The starting design is a 64-residue minibinder of three helices, set against a glycosyl transferase family 28 C-terminal domain-containing protein from Paenibacillus. All structures and binding effects described here are computed, not measured.

Target sequence: MIFVTVGSQRFPFPRLFQMVDQLIRDRVITGKVIAQVGYTDYQSDNMDIHQFLQESEMKECIRNSDIIVTHAGIGTITQCLESGKKIIVVPRKRELGEHVDNHQIEIANVFRDKKLITVANSQQEIQTIIEHMDSIHLQNYVRPESELVLALKQYVDQL

Starting design: KTAAETLLDILAPWFPEYLENKNNPEGLIKFFEKFITIFSYDDDADFSEDIELLKQFIEIVKSQ

This is the structural model for those sequences.
Amino acid sequence: MIFVTVGSQRFPFPRLFQMVDQLIRDRVITGKVIAQVGYTDYQSDNMDIHQFLQESEMKECIRNSDIIVTHAGIGTITQCLESGKKIIVVPRKRELGEHVDNHQIEIANVFRDKKLITVANSQQEIQTIIEHMDSIHLQNYVRPESELVLALKQYVDQL
Amino acid sequence: KTAAETLLDILAPWFPEYLENKNNPEGLIKFFEKFITIFSYDDDADFSEDIELLKQFIEIVKSQ
């Protein structure tokens, strides 16, 4: 089962669902697909579409998924990583009217550079990642090293 | 898990940028302000305590 989500952010993201929908039509994706579209106006006979999910429903979708395809929201990324699931992150782009700036691109790059997530910017990149998912080795999402804790401790201790 | 611990977990991938700025008050303020802005967009979770903590960190930096 593949779970596709854009969280609850108020920025439509039809490009994500268009790419996944085409991969279903191309038979690259053959299993059940659940899509949480949020504020995106999107319809498809190929996906089980929900606008918003309750927290318990979101956790169930994450738990039952083999792969999660999502945007580069920090809340969404961290929730998926805490579940131990492999995710494909497609960052929203300001140039396509998908957000007010390119902070999602920075978030995606930072998490990708730490080998915590995979990142795709096109339908073909999603396909390539899906086809090679079993050979992709990602790091576990672990608590920061003591060095980082010590570096910020001076601020925490002054509270 | 406290708000401070949650914030540290989220910031961990940016630790190199923190290190680059830790001795530059203006840069460090901009670093913390970036996350206030990022968290303000994110409706998927309640980051209100994280935002308040970052504001407190900025005030500490300004007082030094």
């Amino acid at each position: 089962m593949i779970f596709v989500t854009v969280g609850s952010q108020r920025f439509p993201f039809p490009r994500l669902f268009q790419m996944v929908d085409q991969l279903i039509r191309d038979r690259v994706i053959t299993g059940k697909v659940i899509a949480q579209v949020g504020y995106t106006d999107y319809q498809s006979d190929n996906m089980d579409i929900h606008q918003f999910l309750q927290e318990s429903e979101m956790k169930e979708c994450i738990r039952n998924s083999d792969i999660i395809v999502t945007h580069a929201g920090i809340g969404t990324i961290t929730q998926c990583l805490e579940s131990g699931k492999k995710i494909i992150v497609v960052p929203r782009k300001r140039e396509l009217g998908e957000h007010v700036d390119n902070h999602q691109i920075e978030i995606a790059n930072v998490f990708r550079d730490k080998k915590l997530i995979t990142v795709a910017n096109s339908q073909q990149e999603i396909q390539t990642i899906i086809e090679h998912m079993d050979s992709i080795h990602l790091q576990n999402y672990v608590r920061p090293e003591s060095e980082l804790v010590l570096a910020l401790k001076q601020y925490v201790d002054q509270l | 898990k406290t708000a401070a611990e949650t914030l540290l977990d989220i910031l961990a991938p940016w630790f190199p940028e923190y290190l680059e700025n830790k001795n530059n008050p203006e840069g460090l303020i901009k670093f913390f302000e970036k996350f206030i802005t990022i968290f303000s967009y994110d409706d998927d979770a309640d980051f209100s305590e994280d935002i308040e903590l970052l504001k407190q960190f900025i005030e500490i930096v300004k007082s030094q």

Binder helix 1 lays W14 against target I74, I107, V110 and F111. Helix 3 follows the target's C-terminal helix around Y155, while helix 2 reaches both surfaces. In the loop after helix 2, binder D42 and D44 hydrogen-bond to the target stretch from H71 to T76. Each round is compared with the reference, the best design so far.

The first round makes E17Y in helix 1, replacing a glutamate that lies near the like-charged target E106. The variant scores far below the reference and has no reliable pose. Removing a repulsion would ordinarily help, so the contacts do not explain this result.

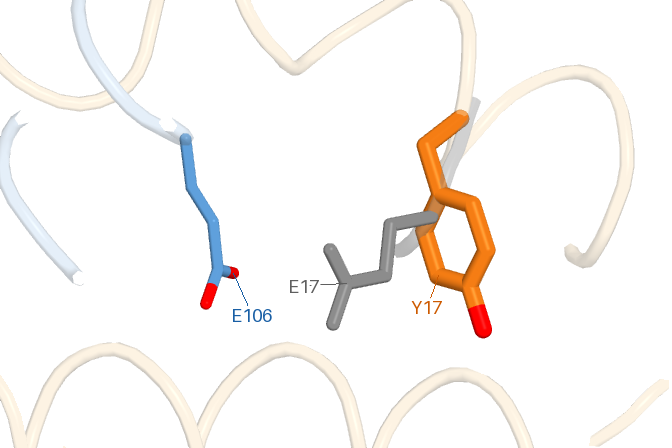
E17Y is shown beside target E106, with the old side chain gray, the new one orange and the target blue. The close-ups each come from a single predicted structure, whose polar contacts are dashed; the text counts only contacts that most of the models share.

Round 2 combines K34R/V61K. In helix 2, K34 rests against target E106 and forms a salt bridge with it; in helix 3, V61 touches target Y155. The modelled interface deteriorates. R34 keeps the salt bridge without the packing, K61 still meets Y155, and binder W14 loses its hydrogen bond to E106. A looser fit around E106 may contribute, but either mutation could be responsible.

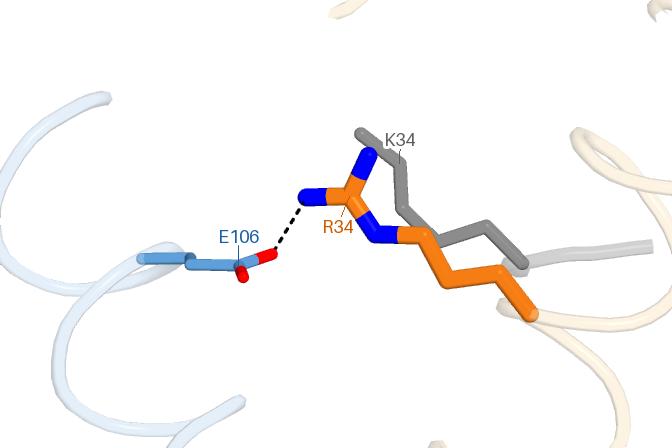
K34R is shown with target E106.

Round 3 makes F57I in helix 3, where the phenylalanine contacts target Y155 and V156. The variant comes out ahead in the prediction and becomes the reference. I57 retains only Y155, but elsewhere binder I38 reaches target I107, and binder Y41 and D44 gain hydrogen bonds to target D101 and S8. The smaller hydrophobic side chain may let the whole binder settle more favorably.

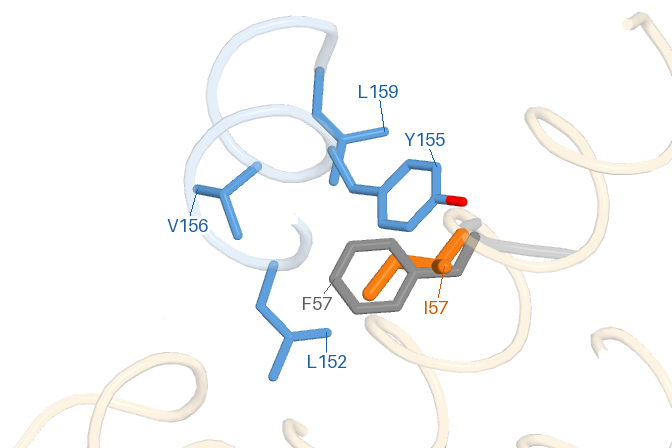
F57I is shown among target L152, Y155, V156 and L159.

In round 4, P13L replaces a helix 1 proline that touches target F111. The result is a better predicted binder, and the mutation is kept. L13 holds F111 and extends to target K114 and Y141. Leucine probably covers more of this patch, and it restores a backbone NH that could steady the helix.

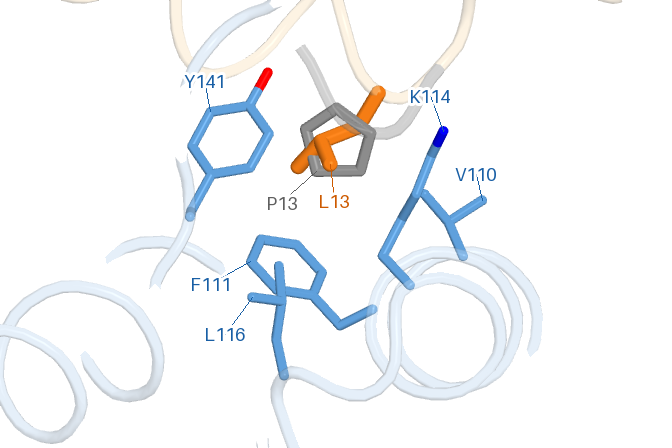
P13L is shown with target V110, F111, K114, L116 and Y141.

Round 5 tests I38M in helix 2, where isoleucine sits against target I74 and H103. The variant falls far behind in the prediction, with no dependable placement on the target. Methionine is also hydrophobic, but its flexible, unbranched chain may not reproduce isoleucine's compact fit.

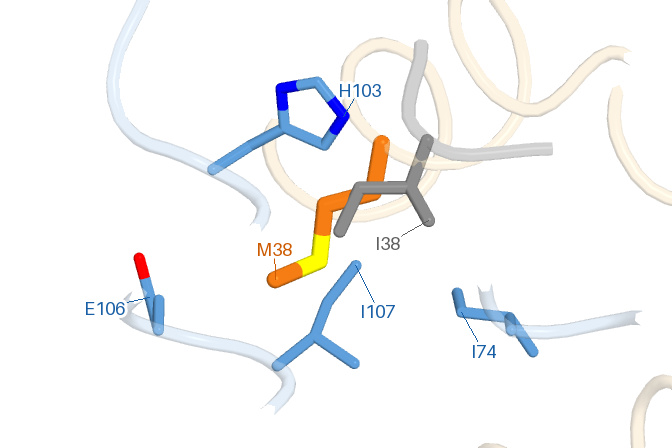
I38M is shown with target I74, H103, E106 and I107.

Round 6 makes L11F, at a helix 1 leucine that touches target L152 in the reference. The modelled interface deteriorates sharply. The phenylalanine still meets L152, but binder Y18 and K22 lose their packing against target E147. The bulkier ring may displace the far end of the helix.

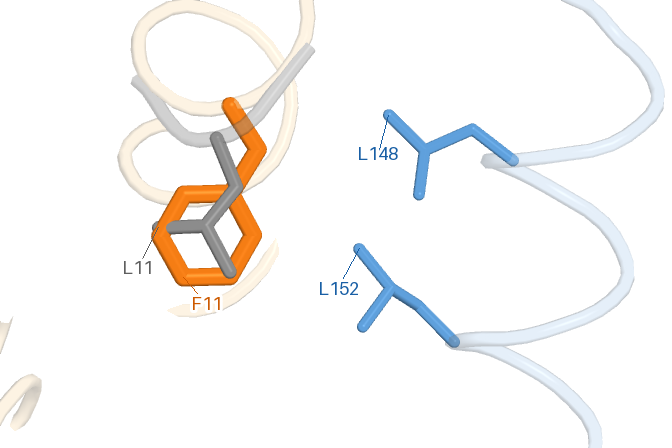
L11F is shown beside target L148 and L152.

In round 7, Y41T replaces the helix 2 tyrosine that lies against target H99, V100 and H103. This variant is expected to be a much weaker binder, and its pose is uncertain. Threonine may be too short to reach those residues, and its β-branching is unfavorable in a helix.

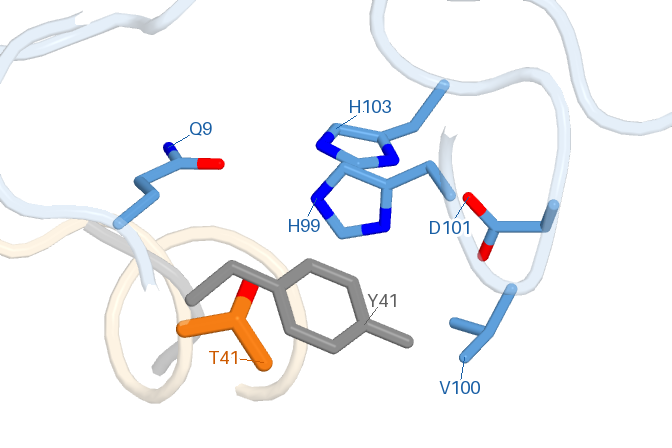
Y41T is laid onto the earlier design's pose, near target Q9, H99, V100, D101 and H103.

Round 8 makes A4L near the start of helix 1, where alanine contacts target V156. It scores far below the reference. No trustworthy pose emerges, so the contacts cannot say why leucine fares poorly in this background.

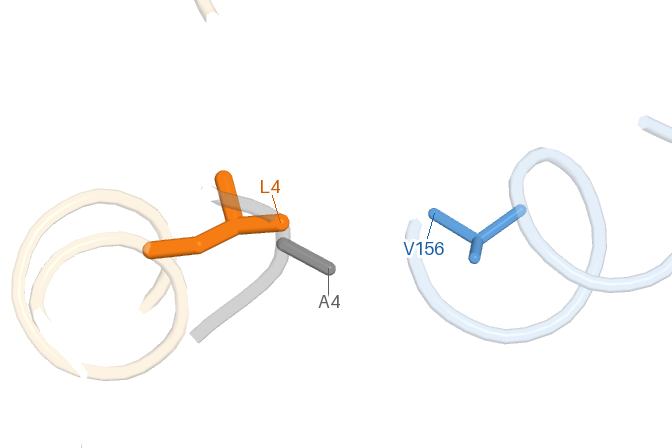
A4L is laid onto the earlier design's pose, beside target V156.

Round 9 tests F47Y in the loop after helix 2, whose phenylalanine rests on target I74 and G75. The variant is a poorer predicted binder. Y47 keeps G75 but loses I74, although binder D43 gains a salt bridge to target R10. Accommodating the polar hydroxyl may draw the ring away from the nonpolar I74.

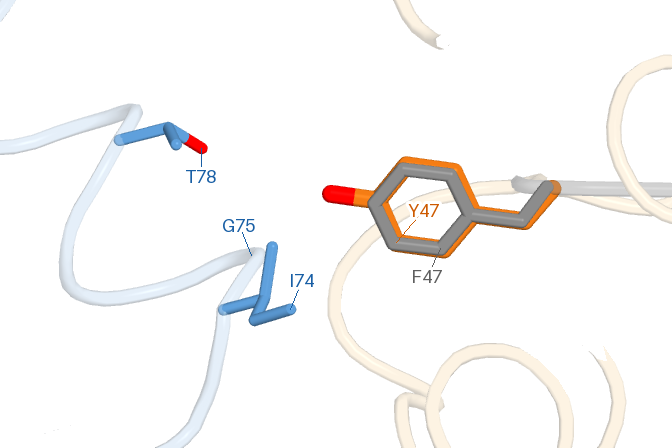
F47Y is shown with target I74, G75 and T78.

In round 10, A12I enlarges a helix 1 alanine that now touches target R143. It comes out behind in the prediction. I12 reaches target Y141, P144 and L148, but binder A4, L8 and L11 lose contact with target V156, K153 and L152, respectively. The added bulk seems to lever helix 1 away from the target's C-terminal helix.

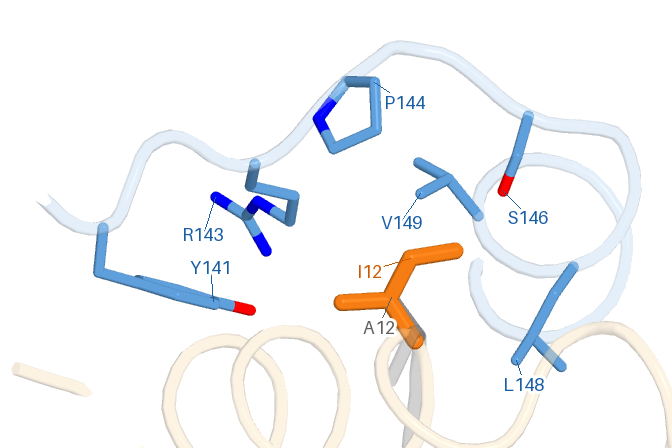
A12I is shown among target Y141, R143, P144, S146, L148 and V149.

Round 11 makes F31N, at a helix 2 position with no consistent target contact in the reference. The variant is a far poorer predicted binder and cannot be placed reliably. The phenylalanine may support the binder's own hydrophobic core, a role for which small, polar asparagine is ill suited.

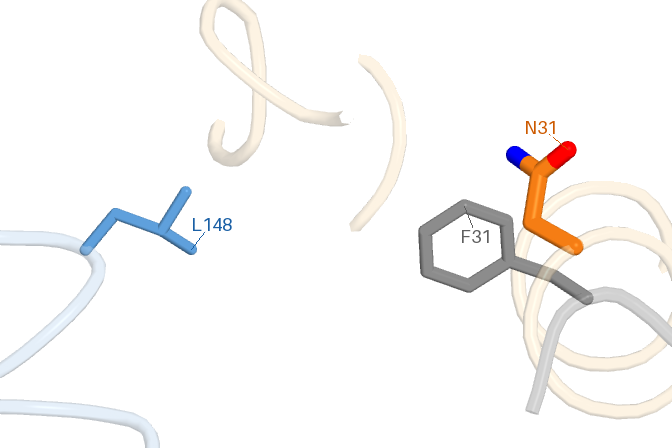
F31N is shown with target L148.

Round 12 combines L13V/Y41Q. Binder L13 touches target F111, K114 and Y141, while binder Y41 touches target H99, V100 and H103. The pair scores far below the reference, without a well-defined pose. Valine shortens one side chain and glutamine removes the other's ring, but their effects cannot be separated.

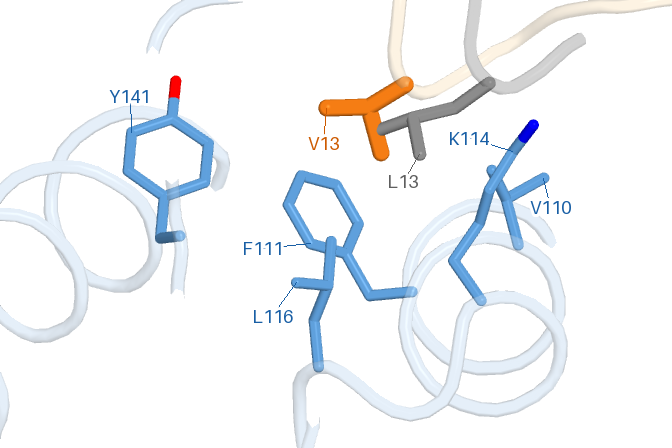
L13V is shown with target V110, F111, K114, L116 and Y141.

Round 13 makes F39I/D43L. In helix 2, F39 meets target I74, and in the following loop D43 meets target S8. The modelled interface deteriorates greatly, and the binder shifts. I39 has no lasting target contact, while L43 lies against target R10. Binder L8, L11 and W14 lose interactions, and binder K1 approaches the like-charged target R143. Either mutation could have started this rearrangement.

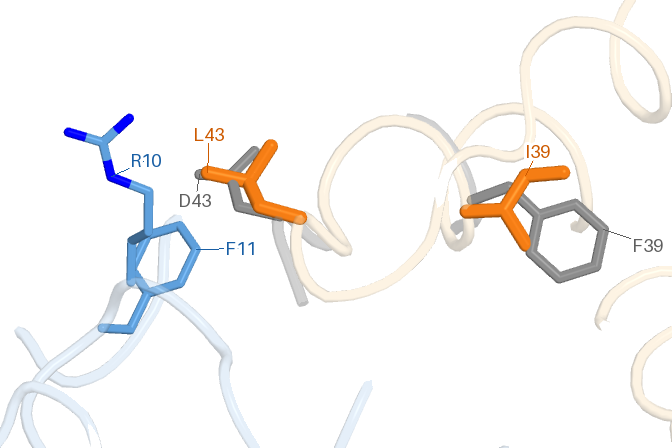
D43L and F39I are shown with target R10 and F11, the old binder laid onto the new pose.

Round 14 tests F15T/D50Q. In helix 1, F15 lies along target S146, E147 and L148; D50, in helix 3, has no regular partner on the target. The modelled interface improves, and both mutations are carried forward. T15 still touches S146 and L148 and adds a hydrogen bond to S146, while Q50 stays out of the interface. Binder L19 now meets target E147, and binder D44 hydrogen-bonds to target H71, though binder L8 and L53 lose some packing. A small hydroxyl-bearing residue plausibly suits the target serine, but D50Q may share the credit.

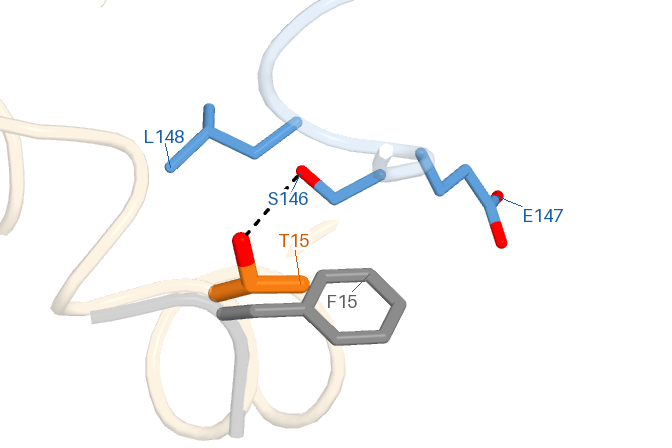
F15T is shown with target S146, E147 and L148.

Round 15 combines A4L/Y41E, replacing the alanine against target V156 and the tyrosine against target H99, V100 and H103. The pair is expected to be a stronger binder and becomes the reference. L4 keeps V156. E41 touches H99, hydrogen-bonds to H103 and makes a backbone hydrogen bond with target Q9, despite lying near the like-charged target D101. Binder L8 and T37 also gain packing on target V149 and H103. The new hydrogen bonds may outweigh the repulsion. Because A4L alone scored far below its reference, its effect apparently depends on context, whether Y41E or the intervening F15T/D50Q.

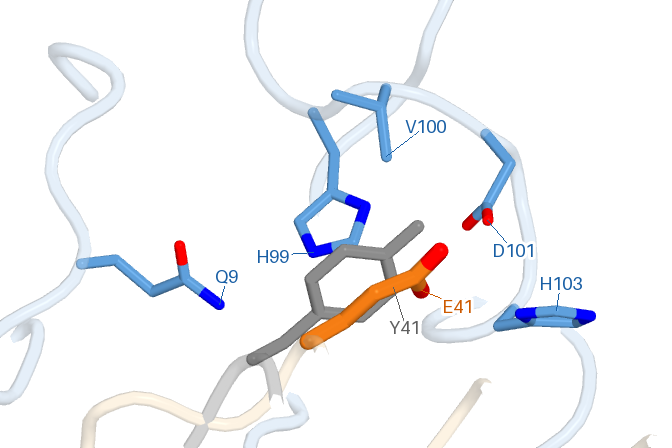
Y41E is shown with target Q9, H99, V100, D101 and H103.

In round 16, L11K puts lysine in place of the helix 1 leucine that contacts target L152. The variant comes out far behind in the prediction, and its position on the target is unresolved. Burying a charge here is probably costly. Taken with L11F, this suggests that both shape and nonpolar character matter.

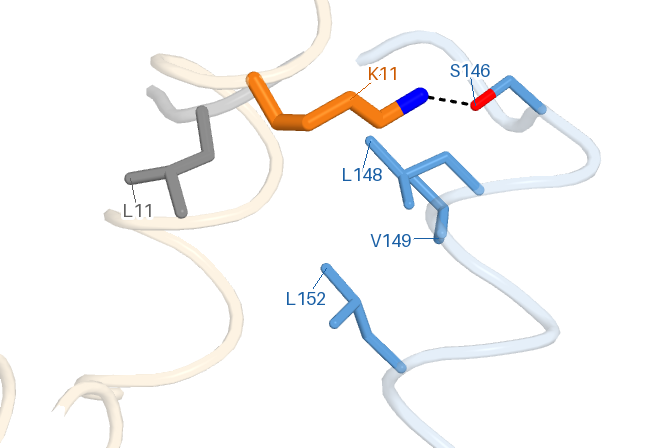
L11K is shown among target S146, L148, V149 and L152.

Round 17 makes L4W/L13Y in helix 1, where L4 touches target V156 and L13 touches target F111, K114 and L116. The pair scores about level with the reference and is not kept. W4 spreads over target L152, K153 and V156. Y13 gives up F111 but adds target Y141, P144 and a hydrogen bond to the backbone of target V142. Other contacts come and go, so gains and losses may cancel: a broader footprint need not improve the prediction.

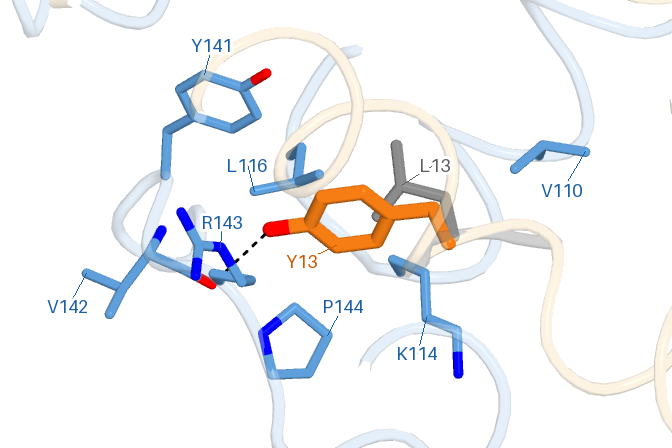
L13Y is shown with target V110, K114, L116 and Y141 through P144.

The best design overall is that of round 15, carrying A4L/P13L/F15T/Y41E/D50Q/F57I. It scores far above the starting design, and its interface is predicted with confidence.

Final design: KTALETLLDILALWTPEYLENKNNPEGLIKFFEKFITIFSEDDDADFSEQIELLKQIIEIVKSQ

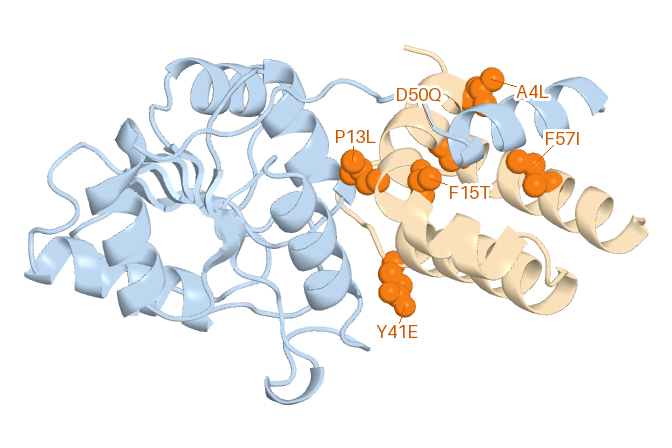
The final complex is shown with the target pale blue, the binder pale orange and the side chains that differ from the start as orange spheres.

Against this target, the predictions favor closely fitted hydrophobic side chains bordered by hydrogen bonds. Binder L8, L11, F32, I57, I60 and V61 cover the target's C-terminal helix, with leucine preferred at 11 and isoleucine over phenylalanine at 57. Binder L13 and W14 supply nonpolar bulk around target F111, while binder I38 and F47 cover target I74. Among polar groups, the favored design keeps binder D42 and D44 against target H71 to T76, and binder K34 beside target E106. It adds threonine at 15 for target S146 and glutamate at 41 for target H103, though each was tested only in a pair.

The predictions disfavor phenylalanine or lysine at binder position 11, isoleucine at 12, tyrosine at 17 or 47, asparagine at 31, methionine at 38 and threonine at 41. Larger side chains at position 4 are tolerated only alongside other changes, so they are best judged in the full sequence in which they will be used.